The target was a DUF2948 domain-containing protein from Alphaproteobacteria.

Target sequence: MTTEEKIRLTASKDKDLKIISYLCQDAIFSKEEILFDKEKKLFIATFSRYCWEKEENNINKKNESHFRVVSGLQIKNVNSINYKNLNTKDLFLNLLAITNKKNKIFLHFSESIEIMLNYEKMSVLIEDIDVPWPTKLKPKHDI

Starting minibinder sequence: NIPQFDEVAIRLLLVGLAKGKANPVIAEYVEEAMEENPEVKEYFEEMLKKYGLEKEYEEFKASL

In silico complex, binder last:
């Protein structure tokens, strides 16, 4: 069934990125799993995300099932990145939104932590790596 | 068959409708996808009927 398939989505324009941003809402990144290869112009991060898209399977059920999955974010054509408010004691980052302004993609994390990526042509891939697992912890804020 | 991107956007919209918290940005994506691809419109309408969300969708559109 298509509802149980892994997500693999590529955004090449702003409207696509808004959907990817929603899918990554409240994702938990590990600082050590964020990599930038300047020679290949490739930004890669892996993270745990709440499966917002799978709640439709629970619309009419008494006990909603909640899932998380390990996913990867790949951004191509990146010339440089810049960190804001990131300090050495932060081990995990909570992603709130992904936005685009001109040729800059911004990863907005809690605590005003930010990663800015300068890019030439938008190519943003989100791909689920592993099988989703059940969780009791649903993110509390709406978007 | 419809593109996975459109199917995912529709799933997100359906969940929002069921909870009374539909997201206008997601709805705009789905509307544009339906304009570009009649199969997406057919799929969305089938899903609305399947989950009994036609009234919720009409109420959401009226609130915009």
């Amino acid at each position: 069934m298509t509802t149980e398939e892994k997500i693999r989505l590529t955004a090449s324009k702003d409207k696509d990125l808004k959907i990817i941003s929603y899918l990554c809402q409240d994702a938990i990144f590990s600082k050590e799993e964020i990599l930038f290869d300047k020679e290949k112009k490739l930004f890669i991060a892996t993270f745990s995300r709440y499966c917002w898209e799978k709640e439709e399977n629970n619309i009419n059920k008494k006990n909603e099932s909640h899932f998380r999955v390990v996913s990867g974010l790949q951004i191509k054509n990146v010339n440089s990145i810049n960190y804001k408010n990131l300090n050495t004691k932060d081990l995990f980052l909570n992603l709130l939104a992904i936005t685009n302004k001109k040729n800059k993609i911004f990863l907005h994390f809690s605590e005003s932590i930010e990663i800015m990526l300068n890019y030439e042509k938008m190519s943003v891939l989100i791909e689920d790596i592993d099988v989703p697992w059940p969780t009791k912890l649903k993110p509390k804020h709406d978007i | 068959n419809i593109p996975q991107f459109d199917e995912v956007a529709i799933r997100l919209l359906l969940v929002g409708l069921a909870k009374g918290k539909a997201n206008p940005v997601i709805a705009e994506y789905v509307e544009e996808a339906m304009e570009e691809n009649p199969e997406v419109k057919e799929y969305f309408e089938e899903m609305l009927k399947k989950y009994g969300l036609e009234k919720e969708y009409e109420e959401f559109k009226a609130s915009l």

All structures, and whether each mutation helped or hurt binding, were computed predictions that no measurement confirmed.

## Variant 1: L12R

L12R was predicted to impair binding severely relative to the starting design, the first baseline. Leu12, in the binder's first helix, had nestled against the target's Tyr22, Leu23, Trp52 and Glu53. With arginine there, the binder could not be placed reliably, probably because this largely hydrophobic patch could not accommodate a long, charged side chain.

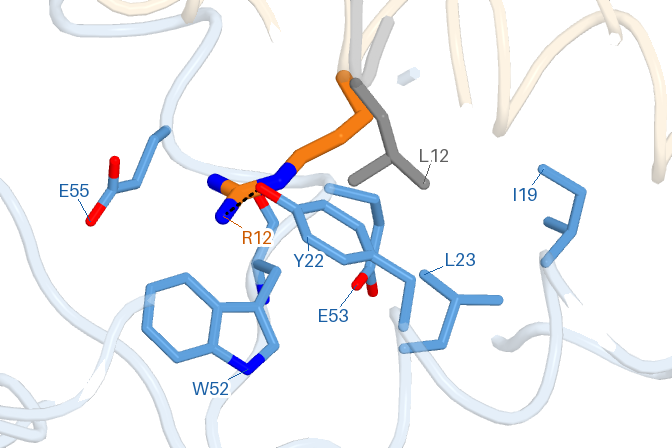
L12R, with the old side chain in gray, the new one in orange, and target residues including Tyr22, Leu23, Trp52 and Glu53 in blue. Here and below, any dashes link polar atoms that lie close in one sampled model; the discussion ignores those that don't recur across predictions.

## Variant 2: Y51M

Y51M came out behind in the prediction. In the binder's third helix, Tyr51 had made a hydrogen bond to target Glu56 and rested against target Ile59. The variant gave no dependable binding pose, but methionine has neither a ring nor a side-chain hydrogen-bond donor, and either loss could have mattered.

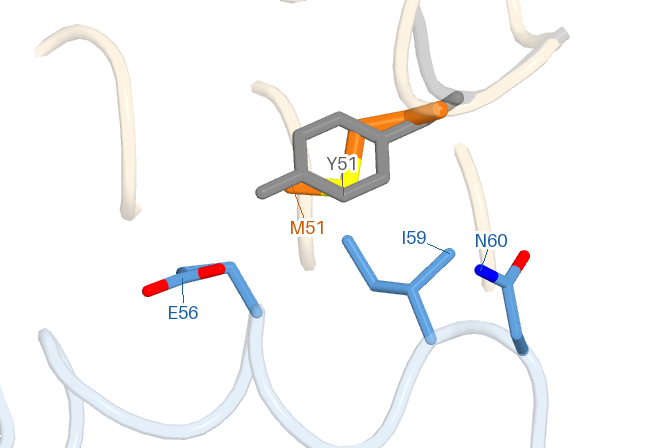
Y51M beside target Glu56, Ile59 and Asn60.

## Variant 3: L53F

The predicted effect of L53F was neutral, so the baseline stayed. Leu53, in the binder's fourth helix, had only grazed target Ile59, whereas phenylalanine packed against it. Elsewhere, target Tyr22 gained contact with binder Asn23 and lost it with binder Leu12. The extra packing brought no evident net benefit.

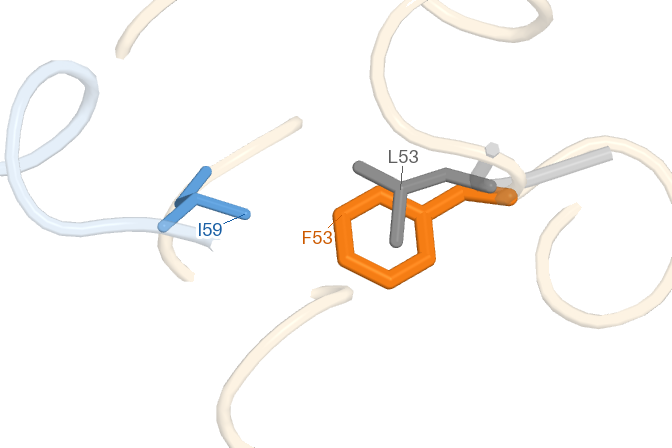
L53F next to target Ile59.

## Variant 4: N23P

N23P was predicted to improve binding greatly and became the baseline. Asn23, in the loop after the binder's first helix, had scarcely reached target Tyr22, while proline settled against it. Binder Tyr51 also gained a backbone hydrogen bond to target Asn60. Proline pairs well with aromatic rings and restricts the backbone, so it may have both improved the fit and steadied the loop.

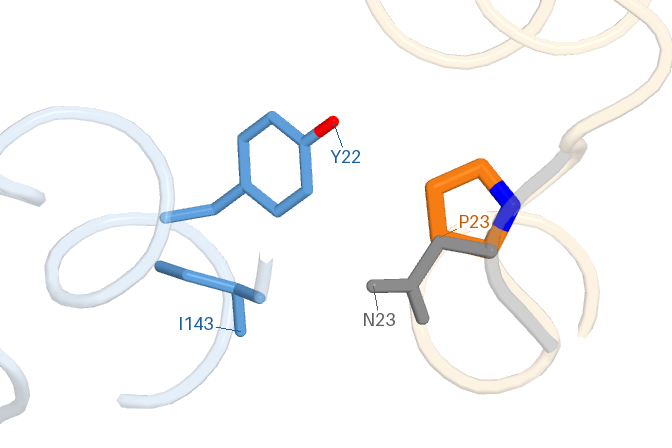
N23P with target Tyr22 and Ile143.

## Variant 5: Y51N

Added to the N23P baseline, Y51N had a negative predicted effect. Asparagine preserved the hydrogen bonds to target Glu56 and Asn60 and the contact with target Ile59, but lost the tyrosine's packing against Glu56. Binder Leu14 and Met47 picked up contacts with that glutamate, apparently without making up for the missing ring.

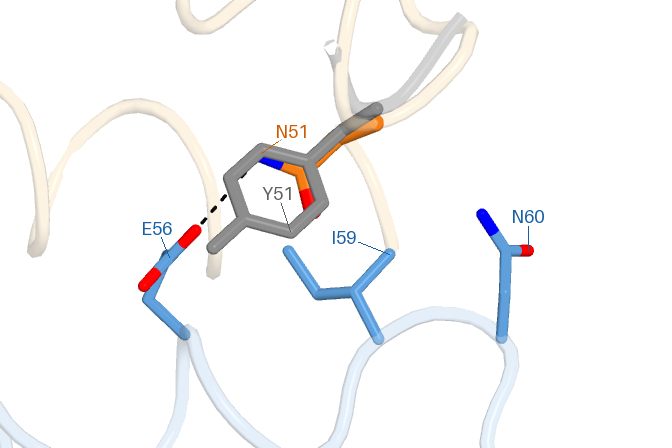
Y51N alongside target Glu56, Ile59 and Asn60.

## Variant 6: Y51H

Y51H came out ahead in the prediction and joined N23P in the baseline. Histidine kept all the tyrosine's contacts, including both the hydrogen bond and the packing with target Glu56. Binder Lys19 gained a salt bridge to target Asp142, binder Met47 met target Glu56, and binder Arg11 traded target Met1 for Glu53. Taken together, the mutations here suggested a preference for a hydrogen-bonding ring, with the smaller one perhaps letting the interface settle better.

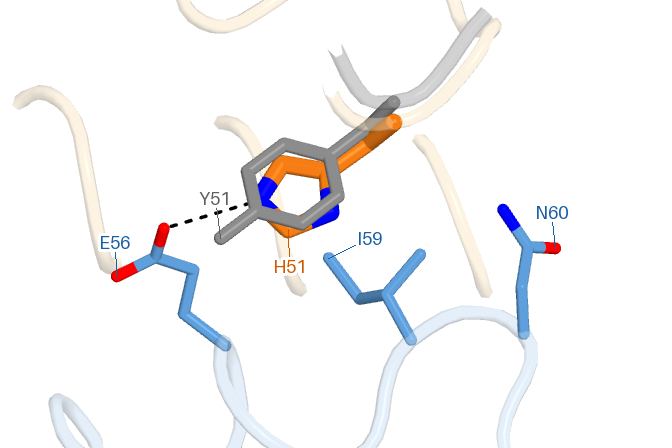
Y51H alongside target Glu56, Ile59 and Asn60.

## Variant 7: P23M

The predicted effect of P23M was strongly negative. In the baseline, binder Pro23 lay against both Tyr22 and Ile143 of the target, and methionine retained only Tyr22. Like the original asparagine, it lacked proline's backbone constraint, which supported the idea that this loop benefited from a compact, rigid residue.

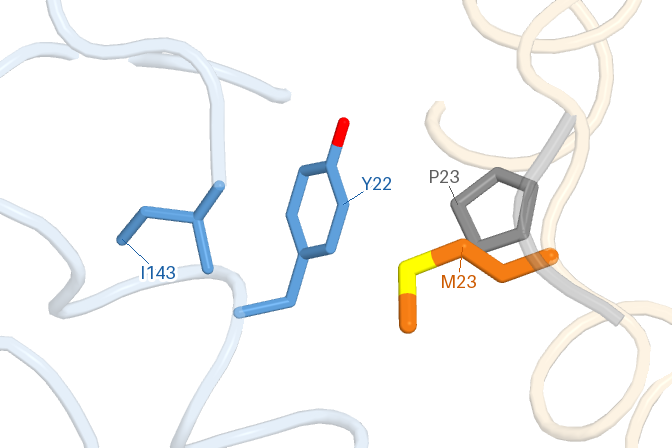
P23M with target Tyr22 and Ile143.

## Variant 8: F5L

F5L was predicted to improve binding and was carried forward with N23P and Y51H. In the binder's first helix, Phe5 had contacted target Leu9, Asp16, Ile19 and Ile20, and leucine kept all but Ile20. Binder Gln4 and Ala9 gained packing against target Ile7 and Ile19, respectively, and binder Arg11 formed a hydrogen bond to the backbone of target Glu53. Although binder Val8 lost target Ile7 and Leu9, the smaller side chain may have let the helix sit better overall.

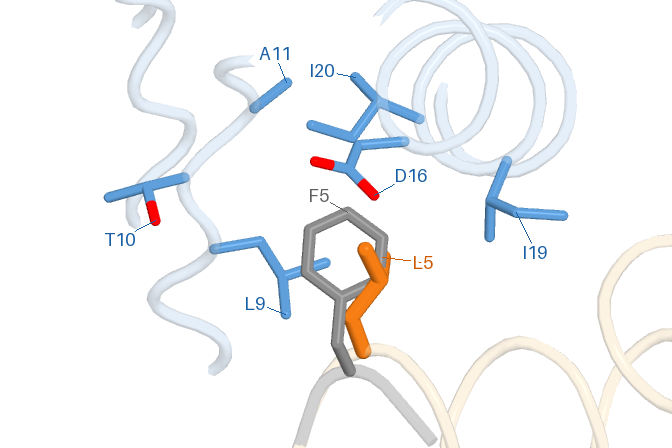
F5L among target residues including Leu9, Asp16, Ile19 and Ile20.

## Variant 9: K21Y

Against this new baseline, K21Y came out behind in the prediction. The binder's loop residue Lys21 had leaned on target Asp142 and formed a salt bridge with it. Tyrosine gave up both interactions and only brushed target Ile143. Losing the charge pair was the likely cost.

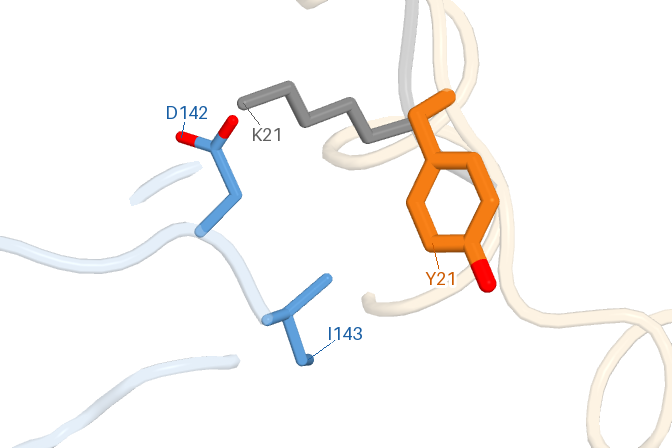
K21Y near target Asp142 and Ile143.

## Variant 10: K19L

K19L was predicted to impair binding. Lys19, at the end of the binder's first helix, had touched target Asp142 while lying near the like-charged target Lys138. Leucine kept the contact and removed the possible repulsion, so the contacts did not explain the result. Lysine may have offered a broader attraction to acidic target residues nearby.

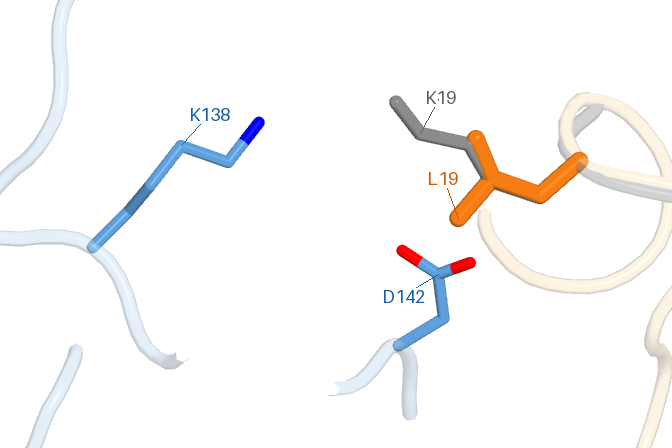
K19L with target Lys138 and Asp142.

## Variant 11: E7L

For E7L, the predicted effect was negative. Neither glutamate nor leucine held a lasting target contact from this site in the binder's first helix. Binder Met47 lost target Glu56, and binder Arg11 gained a hydrogen bond to target Asn57 but approached the positive target Lys54. The cost was probably indirect, perhaps because Glu7 had helped orient Arg11 one helical turn away.

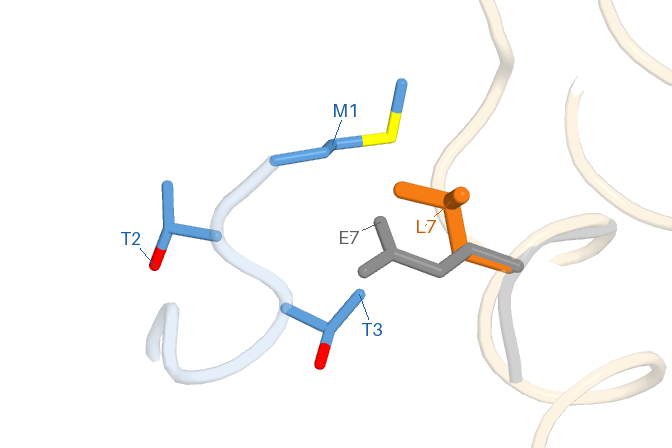
E7L with target Met1, Thr2 and Thr3.

## Variant 12: Y29N

Y29N came out far behind in the prediction. Tyr29, in the binder's second helix, had lain against target Lys15 and Ile19. Asparagine still touched both and added a hydrogen bond to the Lys15 backbone, so the contacts alone did not account for the drop. A small amide plausibly covered much less nonpolar surface than the aromatic ring.

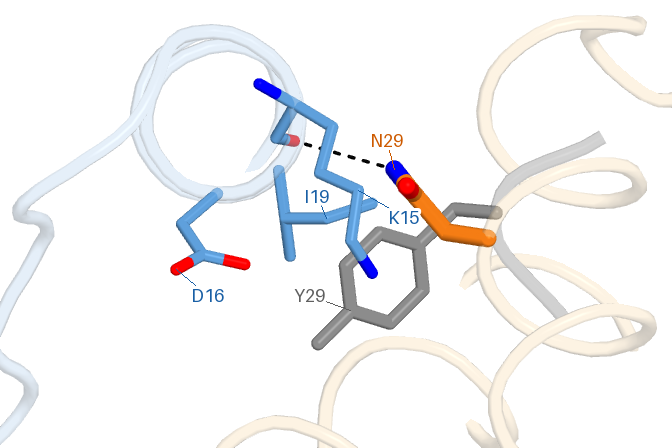
Y29N beside target Lys15, Asp16 and Ile19.

## Variant 13: E7H

E7H was predicted to impair binding. Histidine, like glutamate, found no stable partner on the target. As with E7L, binder Arg11 gained a hydrogen bond to target Asn57 and binder Met47 lost target Glu56. Similar results from two unlike replacements suggested that the loss of glutamate itself mattered.

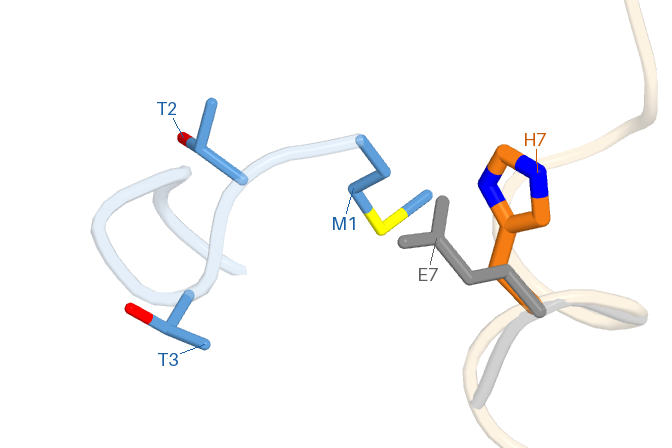
E7H with target Met1, Thr2 and Thr3.

## Variant 14: Q4R

Q4R had a negative predicted effect. Early in the binder's first helix, Gln4 had hydrogen-bonded to the backbone of target Lys6 and Arg8 and packed against target Ile7 and Leu9. Arginine merely skimmed Arg8 and Leu9, while binder Arg11 left target Glu53 and formed a salt bridge with target Glu5. Glutamine's amide, both a donor and an acceptor, seemed better matched to this stretch of backbone.

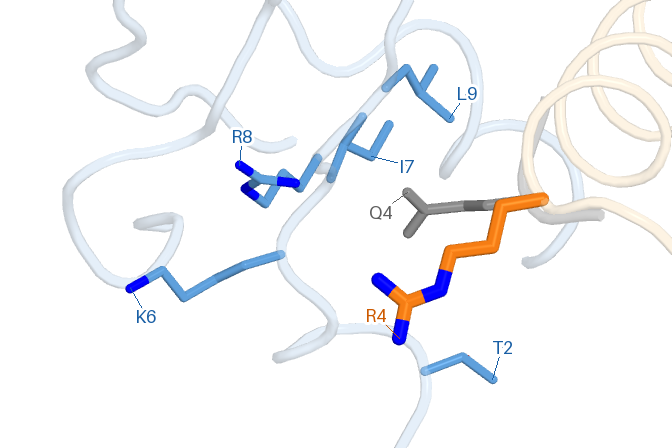
Q4R near target residues including Lys6, Ile7, Arg8 and Leu9.

## Variant 15: L53M

L53M came out about level in the prediction and was not kept. Methionine, like leucine, made only glancing contact with target Ile59. Together with L53F, this suggested that binder position 53 was peripheral and tolerated different hydrophobic side chains.

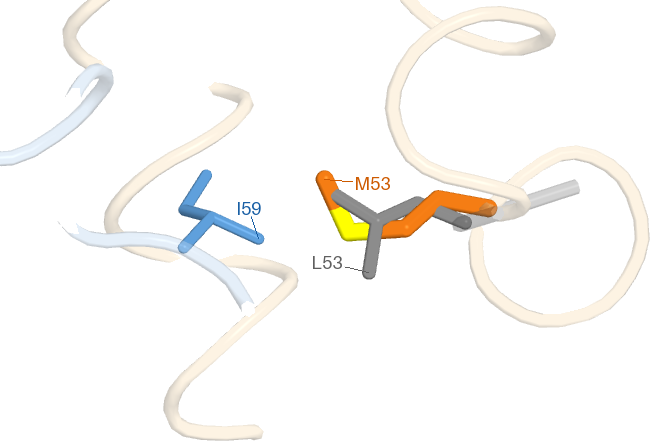
L53M next to target Ile59.

## Variant 16: R11H

R11H was predicted to impair binding. From the binder's first helix, Arg11 had packed against target Glu53, hydrogen-bonded to its backbone and formed a salt bridge with target Glu56. Histidine touched target Met1 and Glu56 and hydrogen-bonded to the latter, but lost Glu53 and the salt bridge. Being shorter and mostly uncharged, it was probably a poorer partner for this acidic patch.

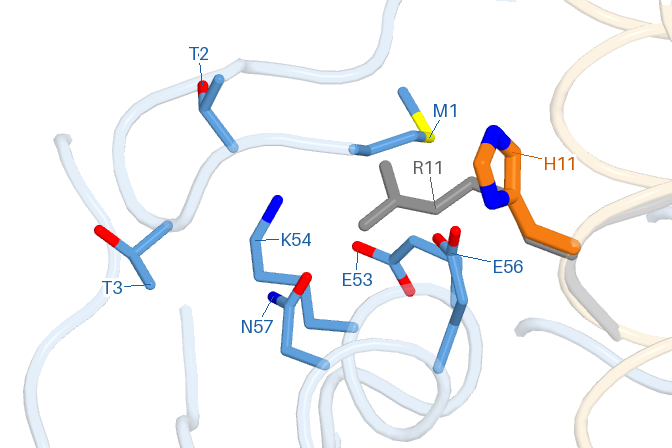
R11H among target residues including Met1, Glu53 and Glu56.

## The final design and what the target favored

The best design combined F5L, N23P and Y51H. It came out far ahead of the start in the prediction, with a confidently modelled interface.

Final sequence: NIPQLDEVAIRLLLVGLAKGKAPPVIAEYVEEAMEENPEVKEYFEEMLKKHGLEKEYEEFKASL

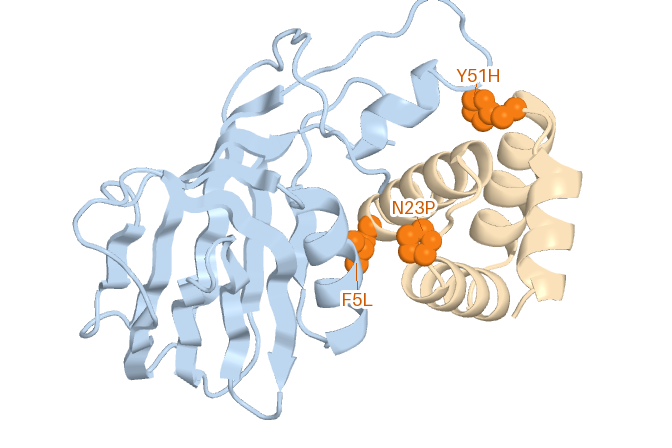
The final complex, with the target in pale blue, the binder in pale orange and the side chains from F5L, N23P and Y51H as orange spheres.

The predictions favored a nonpolar face on the binder's first helix, with Leu5 against target Leu9 and Ile19, and Leu12 against target Leu23 and Trp52. They also favored rings at three binder positions: a rigid proline at 23 against target Tyr22 and Ile143, an aromatic tyrosine at 29 over target Lys15 and Ile19, and a hydrogen-bonding histidine at 51 beside target Glu56 and Ile59.

Among polar residues, the predictions favored keeping binder Gln4 for the backbone of target Lys6 and Arg8, binder Arg11 for target Glu53 and Glu56, and binder Lys19 and Lys21 near target Asp142. Binder Glu7 was also preferred, despite having no steady target contact.

The mutations to avoid most, by prediction, were a charged arginine at binder position 12, a flexible methionine at 23 and a small polar asparagine at 29.